The binder, a 122-residue nanobody, covers a patch of β-strands and neighbouring loops on a Wzt C-terminal domain-containing protein from Verrucomicrobiae. The patch has an aromatic and aliphatic centre, polar edges, and the target's C-terminal tail alongside.

Target sequence: MNSIIPNLQQFQLEELGKTPMVDNPNAEISFKVDLEPSRVTKRILVGIRDESCNRGITVAVYPATGEVCDLSNGGGVIGYLSQSPVSPGSPIACDLTLYRFGANFVCSVRIQGEIFLYPAFSLEGNTRLTAFVGQEGESEDQRLSWSRLRLDVLEQPAAA

Starting binder: QVQLQESGGGLVQAGGSLRLSCAASGNIGIILAMGWYRQAPGKERELVAGIISTGITDYADSVKGRFTISRDNAKNTVYLQMNSLKPEDTAVYYCAVIVLDLNGPKPLLRYWGQGTQVTVSS

Folding the sequences together gives this model.
Amino acid sequence: MNSIIPNLQQFQLEELGKTPMVDNPNAEISFKVDLEPSRVTKRILVGIRDESCNRGITVAVYPATGEVCDLSNGGGVIGYLSQSPVSPGSPIACDLTLYRFGANFVCSVRIQGEIFLYPAFSLEGNTRLTAFVGQEGESEDQRLSWSRLRLDVLEQPAAA
Amino acid sequence: QVQLQESGGGLVQAGGSLRLSCAASGNIGIILAMGWYRQAPGKERELVAGIISTGITDYADSVKGRFTISRDNAKNTVYLQMNSLKPEDTAVYYCAVIVLDLNGPKPLLRYWGQGTQVTVSS
Repeated sequence: MNSIIPNLQQFQLEELGKTPMVDNPNAEISFKVDLEPSRVTKRILVGIRDESCNRGITVAVYPATGEVCDLSNGGGVIGYLSQSPVSPGSPIACDLTLYRFGANFVCSVRIQGEIFLYPAFSLEGNTRLTAFVGQEGESEDQRLSWSRLRLDVLEQPAAA
Repeated sequence: QVQLQESGGGLVQAGGSLRLSCAASGNIGIILAMGWYRQAPGKERELVAGIISTGITDYADSVKGRFTISRDNAKNTVYLQMNSLKPEDTAVYYCAVIVLDLNGPKPLLRYWGQGTQVTVSS
């Protein structure tokens, strides 16, 4: 792991995939996954980033309180899930979307169907994005259960 | 649904100026980005200039120092001032707007204008 964000040191991380090189200034990137925290999971983490510069979306969720945090752009709480606590064993649906707009990526974070505002970020040149998940908790031997993975790079159609 | 009204294109001699406008209307969510792309025949659509909701601007290298993007938030309108035009700037210019749709099935939506022709004669 060659791109460690300081706030991620306590997480057990798992790479789920990489995009092809994103060289289209209009690209849409969609990362969807359902995460299933255990009873001992303190936080789950879901993100998609350029590993070389640690820019992208990195979001943590506390299942017990519904707190949702941005871990990459100065940190902090970006909101709360309206239904908390999340029951152990129930999936948390994560939907991260990036629209490239030149050098900028505008972002959407949807957790359990609820949208959270997330700052845009910029990257110089073309990039390959890595989708990843993680968990923090007392059980170091359990992997985070996940399902329904999609990682897509789509071009937007020409204007109608 | 969002509608984009583009204006300001046309024919101009090299060294001249044009000002493009693009106004967004309809059930607009939160606008995250506005800007201009262009496409010359046989080429891919490229970003010319963009402005995101924080005010940060981005320009293609070929237009830096000649083109200026600005926005009027009250009117949901983006402008592109194009100075010192060159024949290489000849293209169809497309307004692009990205919105956050809080209630729809797809959280980010990109809208394109119909395009306006800019022709720079030598």

All structures and changes in binding here are computed, and none has been confirmed by measurement. Residues are numbered sequentially along each chain, not by an antibody scheme.

At the outset, the binder's CDR3 lies across target Tyr99, Val106, Ser108 and Ile115. CDR2 meets the target loop at Ala103 and Asn104, while the framework reaches target Asn26, Phe101 and the tail. Each design is made from the template, meaning the best binder so far, and compared with it.

## Design 1: position 50

Predicted engagement of the target by the p.Gly50Asp variant wanes sharply. The CDR2 glycine only grazes target Phe101, whereas aspartate presses against the ring and hydrogen-bonds to target Asn104. Binder Pro105 also loses its backbone bond to target Arg110. Burying a carboxylate beside an aromatic ring probably costs more than the new bond repays.

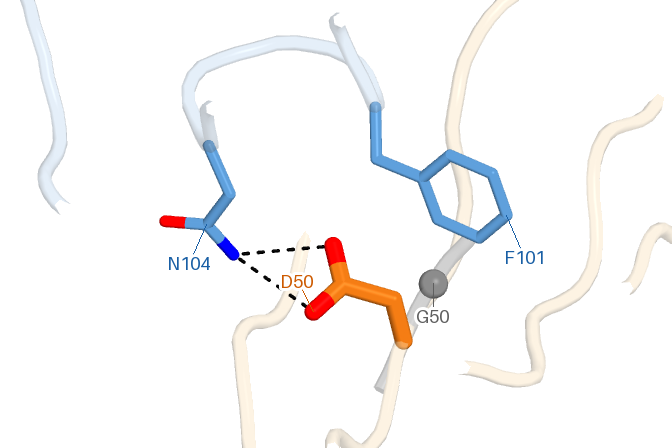
The p.Gly50Asp site, with the old residue in gray, the new side chain in orange, and target Phe101 and Asn104 in blue. Here and below, any dashes link polar atoms that lie close in one sampled model; some don't hold up in repeat predictions, and the text doesn't count them.

## Design 2: positions 32 and 108

The modelled interaction between the target and the p.Leu32Ile, p.Leu108Ile variant suffers. In CDR1, residue 32 keeps target Val106 and adds Tyr118. In CDR3, residue 108 loses target Val106 and its backbone hydrogen bond to Tyr99. A β-branched side chain may fit these strands less well, though either mutation could be responsible.

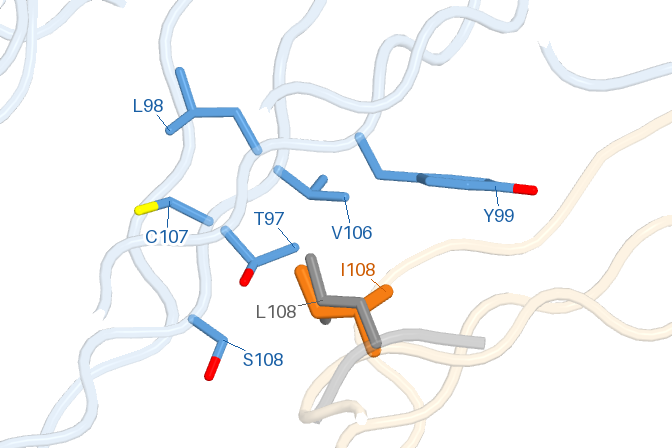
The p.Leu108Ile site among target Thr97, Tyr99, Val106 and Ser108.

## Design 3: positions 34 and 104

With the template as the baseline, p.Met34Gly with p.Gly104Leu lowers predicted affinity. CDR1 residue 34 hardly reaches target Phe101 in either form, so removing methionine may matter more to the nanobody's own core. CDR3 residue 104 loses its backbone bond to target Arg110, and binder Leu100 shifts from target Ile115 to Leu117.

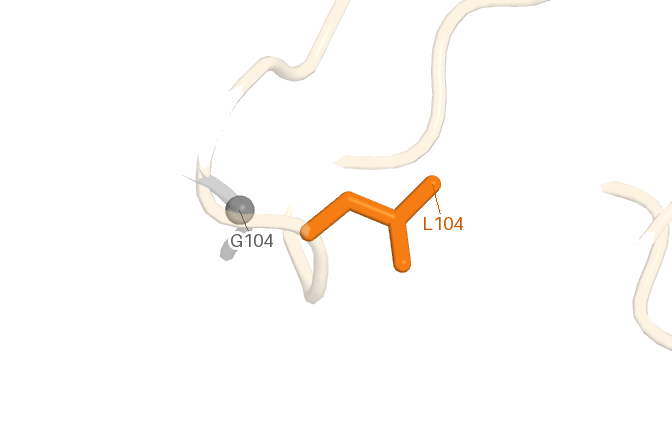
The p.Gly104Leu site, with no target residue near enough to draw.

## Design 4: positions 52 and 109

Together, p.Ile52Val and p.Leu109Ile are predicted to render the binder more potent at binding the target. The smaller valine in CDR2 keeps target Asn104 and adds Ala120, perhaps by sitting more snugly. CDR3 residue 109 stays at the fringe of target Tyr99. Their contributions cannot be separated, and both enter the template.

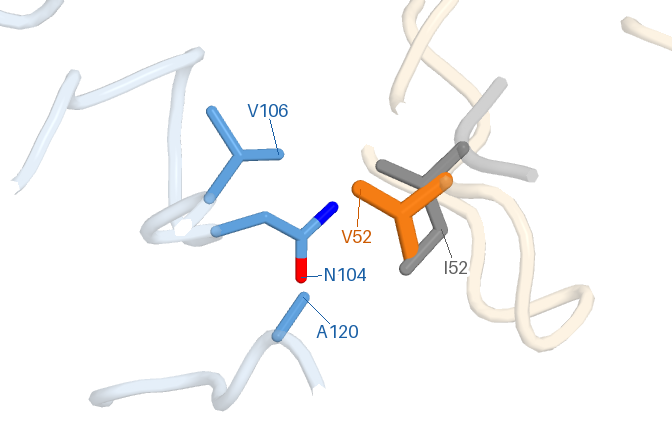
The p.Ile52Val site beside target Asn104, Val106 and Ala120.

## Design 5: positions 56 and 110

In the p.Ile56Ser, p.Arg110Pro variant, the binder's computed hold on the target is stronger. CDR3 residue 110 gives up hydrogen bonds to target Asn26 and the Arg100 backbone, keeping only its contact with Tyr99. Proline may compensate by stiffening the loop, while serine removes a hydrophobic CDR2 side chain that scarcely meets the target. Both are carried forward.

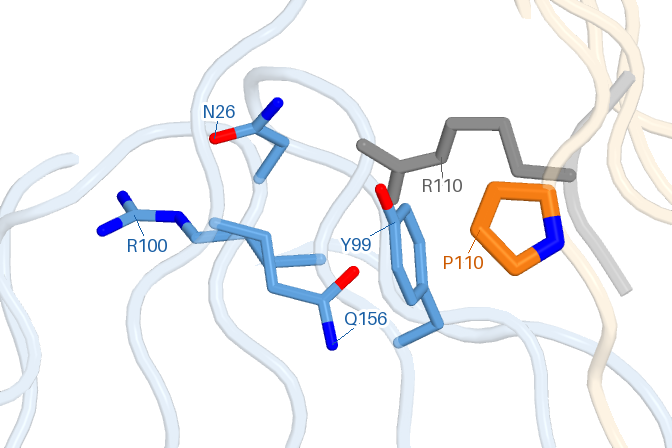
The p.Arg110Pro site with target Asn26, Tyr99, Arg100 and Gln156.

## Design 6: positions 96, 98 and 108

With p.Ala96Met, p.Ile98Ala and p.Leu108His, predicted engagement falls steeply, and the binder cannot be placed reliably. In the template, these CDR3 residues together cover target Tyr99, Phe101 and Val106. Adding bulk, opening a cavity and introducing a polar ring all at once plausibly spoils that hydrophobic fit.

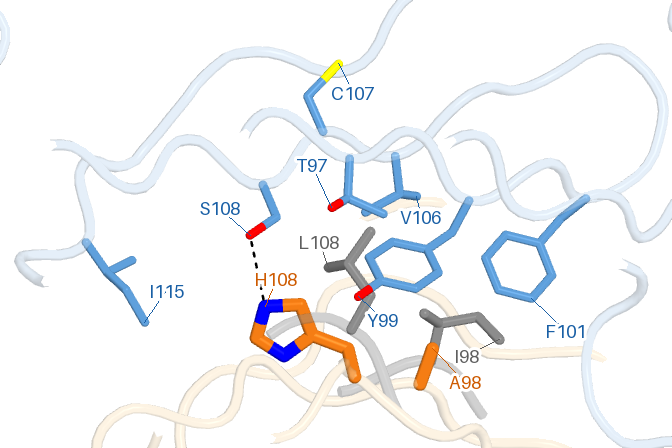
The p.Leu108His and p.Ile98Ala sites with target residues including Tyr99, Phe101 and Val106.

## Design 7: positions 58, 102 and 104

The predicted interaction of the p.Asp58Phe, p.Leu102Trp, p.Gly104Arg variant with the target suffers badly. In CDR2, phenylalanine trades a hydrogen bond to the target Ala103 backbone for contact with Phe101, Gly102 and Asn104. The two CDR3 residues keep their partners, target Ile115 and Arg110. The lost bond is one suspect, and added bulk is another.

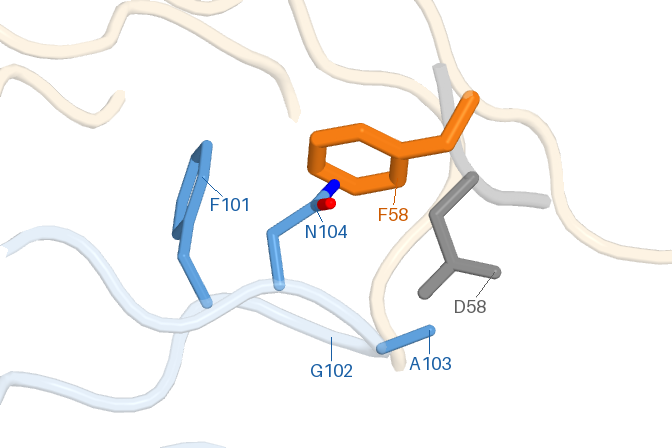
The p.Asp58Phe site against target Phe101, Gly102, Ala103 and Asn104.

## Design 8: positions 32 and 107

Relative to the template, p.Leu32Val with p.Pro107Leu greatly lowers expected affinity. Valine still rests on target Val106. In CDR3, leucine retains proline's contacts with target Thr97 and Ser108 and adds Asp95, Arg110 and Ile115. The wider footprint does not explain the loss, but proline's restraint on the backbone might.

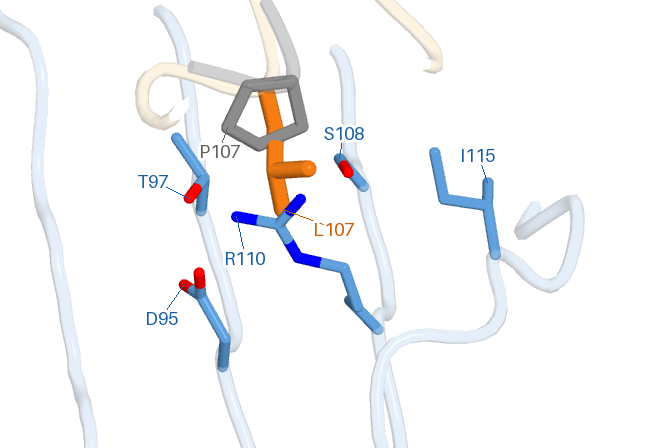
The p.Pro107Leu site with target Asp95, Thr97, Ser108, Arg110 and Ile115.

## Design 9: position 110

On its own, p.Pro110Leu renders the binder less potent in predicted binding. Proline sits against target Tyr99, whereas leucine merely brushes Tyr99 and Gln156, and binder Leu108 loses target Leu98. The compact ring seems to fit against the tyrosine better than a longer, more mobile side chain.

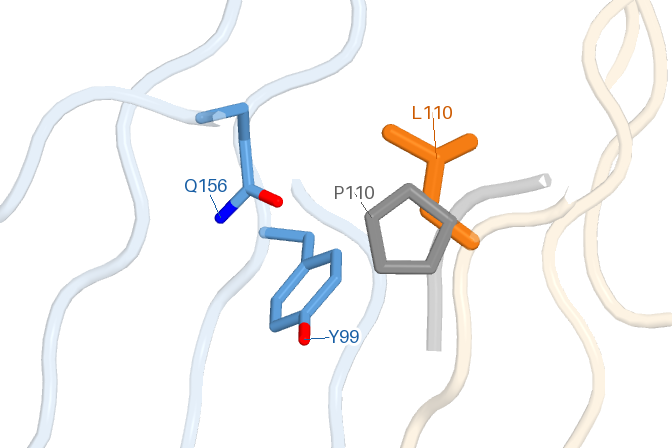
The p.Pro110Leu site near target Tyr99 and Gln156.

## Design 10: position 104

In the p.Gly104Leu variant, the modelled hold on the target is weaker. The backbone bond to target Arg110 survives, and binder Pro105 even gains one to the same residue. The contacts offer no explanation, but leucine is now seen to be unfavorable without any accompanying mutation.

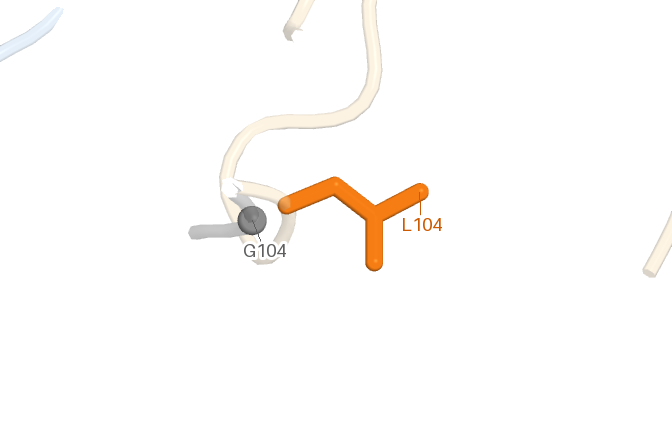
A close view of p.Gly104Leu, with no target residue within drawing range.

## Design 11: positions 32, 56 and 107

Computed engagement by the p.Leu32Gln, p.Ser56Asn, p.Pro107Thr variant wanes. Binder residue 32 keeps target Val106, and residue 56 remains peripheral. Threonine hydrogen-bonds to target Ser108 and reaches Ile115 but leaves Thr97. The new bond may not make up for a looser loop or for a polar glutamine against valine.

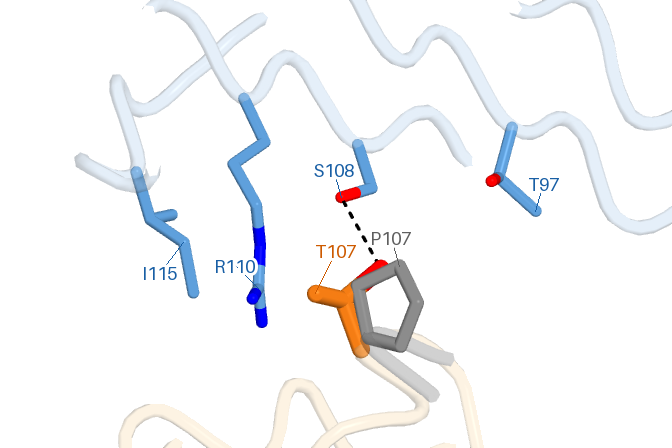
The p.Pro107Thr site with target Thr97, Ser108, Arg110 and Ile115.

## Design 12: position 107

The interaction between the target and the p.Pro107Ile variant is predicted to suffer severely. Isoleucine keeps target Ser108 and exchanges Thr97 for Arg110, while binder Leu47 loses target Gly102. This design isolates position 107, and suggests that hydrophobicity cannot replace the backbone shape proline imposes.

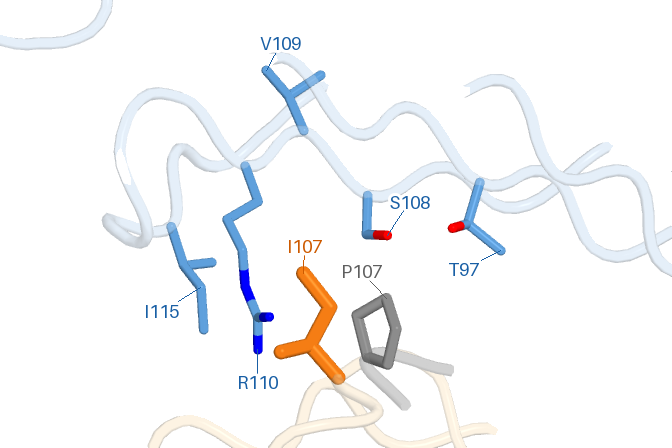
The p.Pro107Ile site among target Thr97, Ser108, Val109, Arg110 and Ile115.

## Design 13: position 106

Against the template, p.Lys106Arg raises predicted affinity. This CDR3 position keeps its salt bridge with target Glu28, and binder Leu102 gains a backbone bond to target Arg110. The broad guanidinium group may pair better with the carboxylate and help seat the loop. The arginine joins the template.

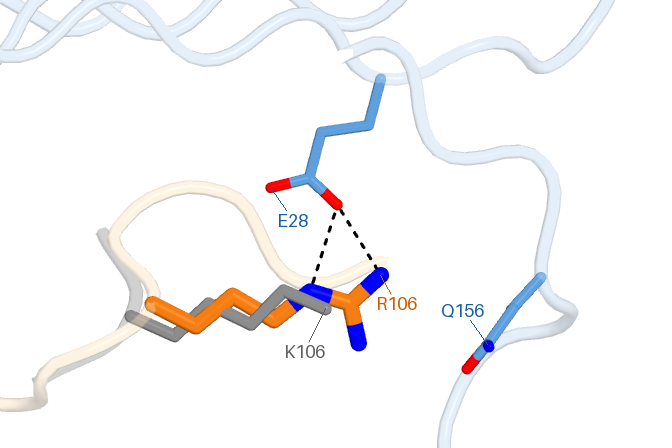
The p.Lys106Arg site with target Glu28 and Gln156.

## Design 14: positions 33, 35 and 100

Combining p.Ala33Asn, p.Gly35Ile and p.Leu100Tyr is expected to render the binder far less potent, and no dependable bound arrangement emerges. In the template, the small CDR1 residues lie by target Phe101, and CDR3 Leu100 meets target Ile115. All three grow, so crowding is a reasonable guess.

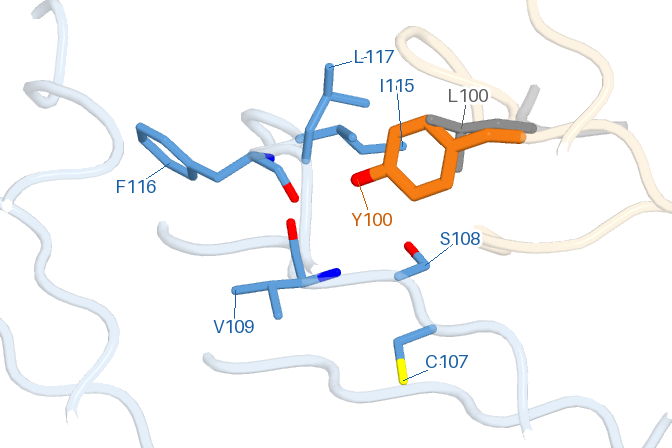
The p.Leu100Tyr variant laid onto the template's pose, near target Cys107, Ile115 and Leu117.

## Design 15: positions 98, 102 and 104

In the p.Ile98Val, p.Leu102Arg, p.Gly104Ser variant, the predicted hold on the target is stronger. Valine preserves the contacts with target Tyr99, Phe101 and Val106. Arginine still lies against target Ile115 and adds a hydrogen bond to its backbone, and both arginine and serine keep backbone bonds to target Arg110. The extra bond may help, although its effect is not isolated. All three CDR3 mutations are retained.

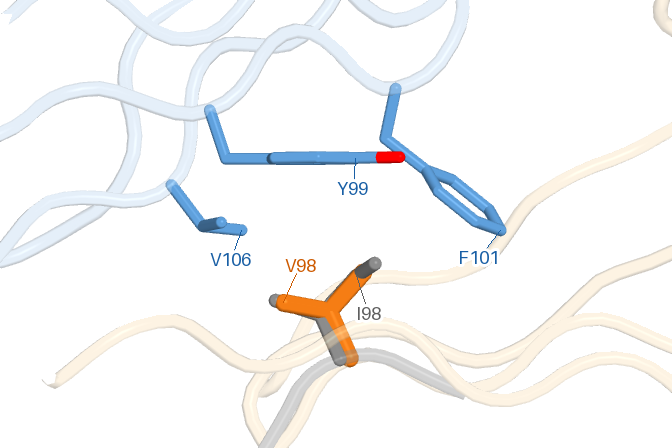
The p.Ile98Val site against target Tyr99, Phe101 and Val106.

## Design 16: position 110

Modelled engagement by the p.Pro110Met variant wanes. Methionine keeps target Tyr99 and reaches Phe101, but framework Tyr37 and Leu47 lose target Gly102, and framework Tyr94 loses target Ala159. As with leucine, giving up the proline ring appears to disturb contacts elsewhere.

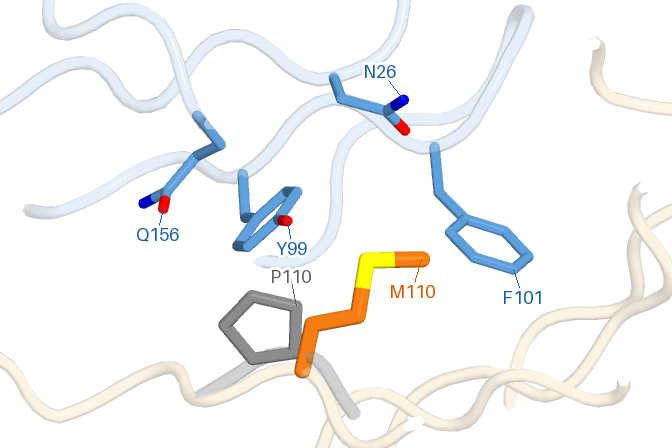
The p.Pro110Met site with target Asn26, Tyr99, Phe101 and Gln156.

## Design 17: positions 58 and 107

With p.Asp58Arg and p.Pro107Tyr, the computed interaction suffers greatly, and the complex is too uncertain to read contacts from. The template's aspartate bonds to the target Ala103 backbone, and its proline rests on target Ser108 and Ile115. Arginine probably cannot reproduce that bond, and tyrosine adds bulk while freeing the backbone.

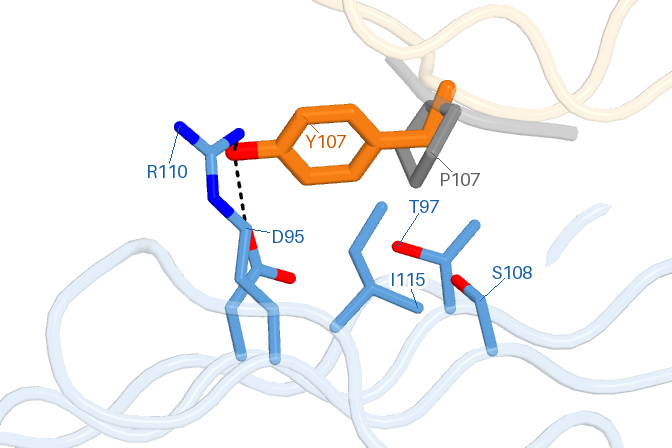
The p.Pro107Tyr site with target Asp95, Thr97, Ser108, Arg110 and Ile115.

## Design 18: positions 32 and 100

Compared with the template, p.Leu32Trp with p.Leu100Gln lowers predicted affinity drastically. Tryptophan spreads from target Val106 onto Cys107, Ser108, Ile115 and Leu117, while glutamine stays on Ile115. Framework Tyr37, Arg45 and Leu47 lose packing against target Asn26, Ala158 and Gly102, respectively. The indole may lever the framework away, or the polar amide may suit isoleucine poorly.

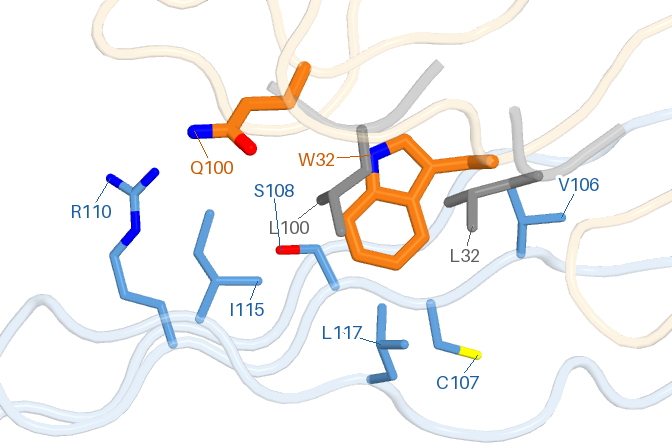
The p.Leu32Trp and p.Leu100Gln sites with target residues including Val106, Ile115 and Leu117.

## The resulting binder and what the target wants

Design 15 is the best overall, with a confidently modelled interface and far better predicted binding than the start. It carries p.Ile52Val, p.Ile56Ser, p.Ile98Val, p.Leu102Arg, p.Gly104Ser, p.Lys106Arg, p.Leu109Ile and p.Arg110Pro.

Final binder: QVQLQESGGGLVQAGGSLRLSCAASGNIGIILAMGWYRQAPGKERELVAGIVSTGSTDYADSVKGRFTISRDNAKNTVYLQMNSLKPEDTAVYYCAVVVLDRNSPRPLIPYWGQGTQVTVSS

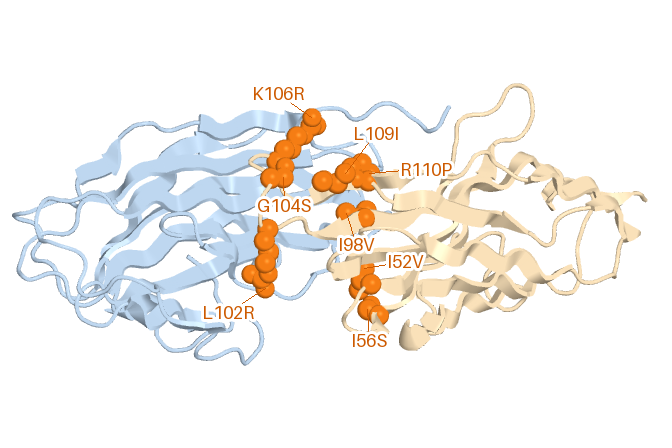
The whole final complex, with the target pale blue, the binder pale orange, and side chains that differ from the start as orange spheres.

The predictions favor modest aliphatic side chains over the target's hydrophobic centre: binder Leu32, Ala33, Ala96, Val98 and Leu108 around target Tyr99, Phe101 and Val106, and binder Leu100 on target Ile115. Framework Tyr37, Arg45, Tyr94 and Trp112 cover target Asn26 and the tail, though they are never varied.

In CDR3, single mutations support proline at 107 and 110, and arginine at 106 facing target Glu28. The support for binder Val52, Ser56, Arg102 and Ser104, and for keeping Asp58 against the target's Ala103 backbone, comes only from combined mutations.

The predictions argue against aspartate at binder position 50, leucine at 104, and replacing either of those prolines. Less certainly, they disfavor bulky or polar residues over the hydrophobic centre. A side chain that touches more of this target often comes with weaker predicted binding, so the favored binder has a compact fit and a restrained CDR3.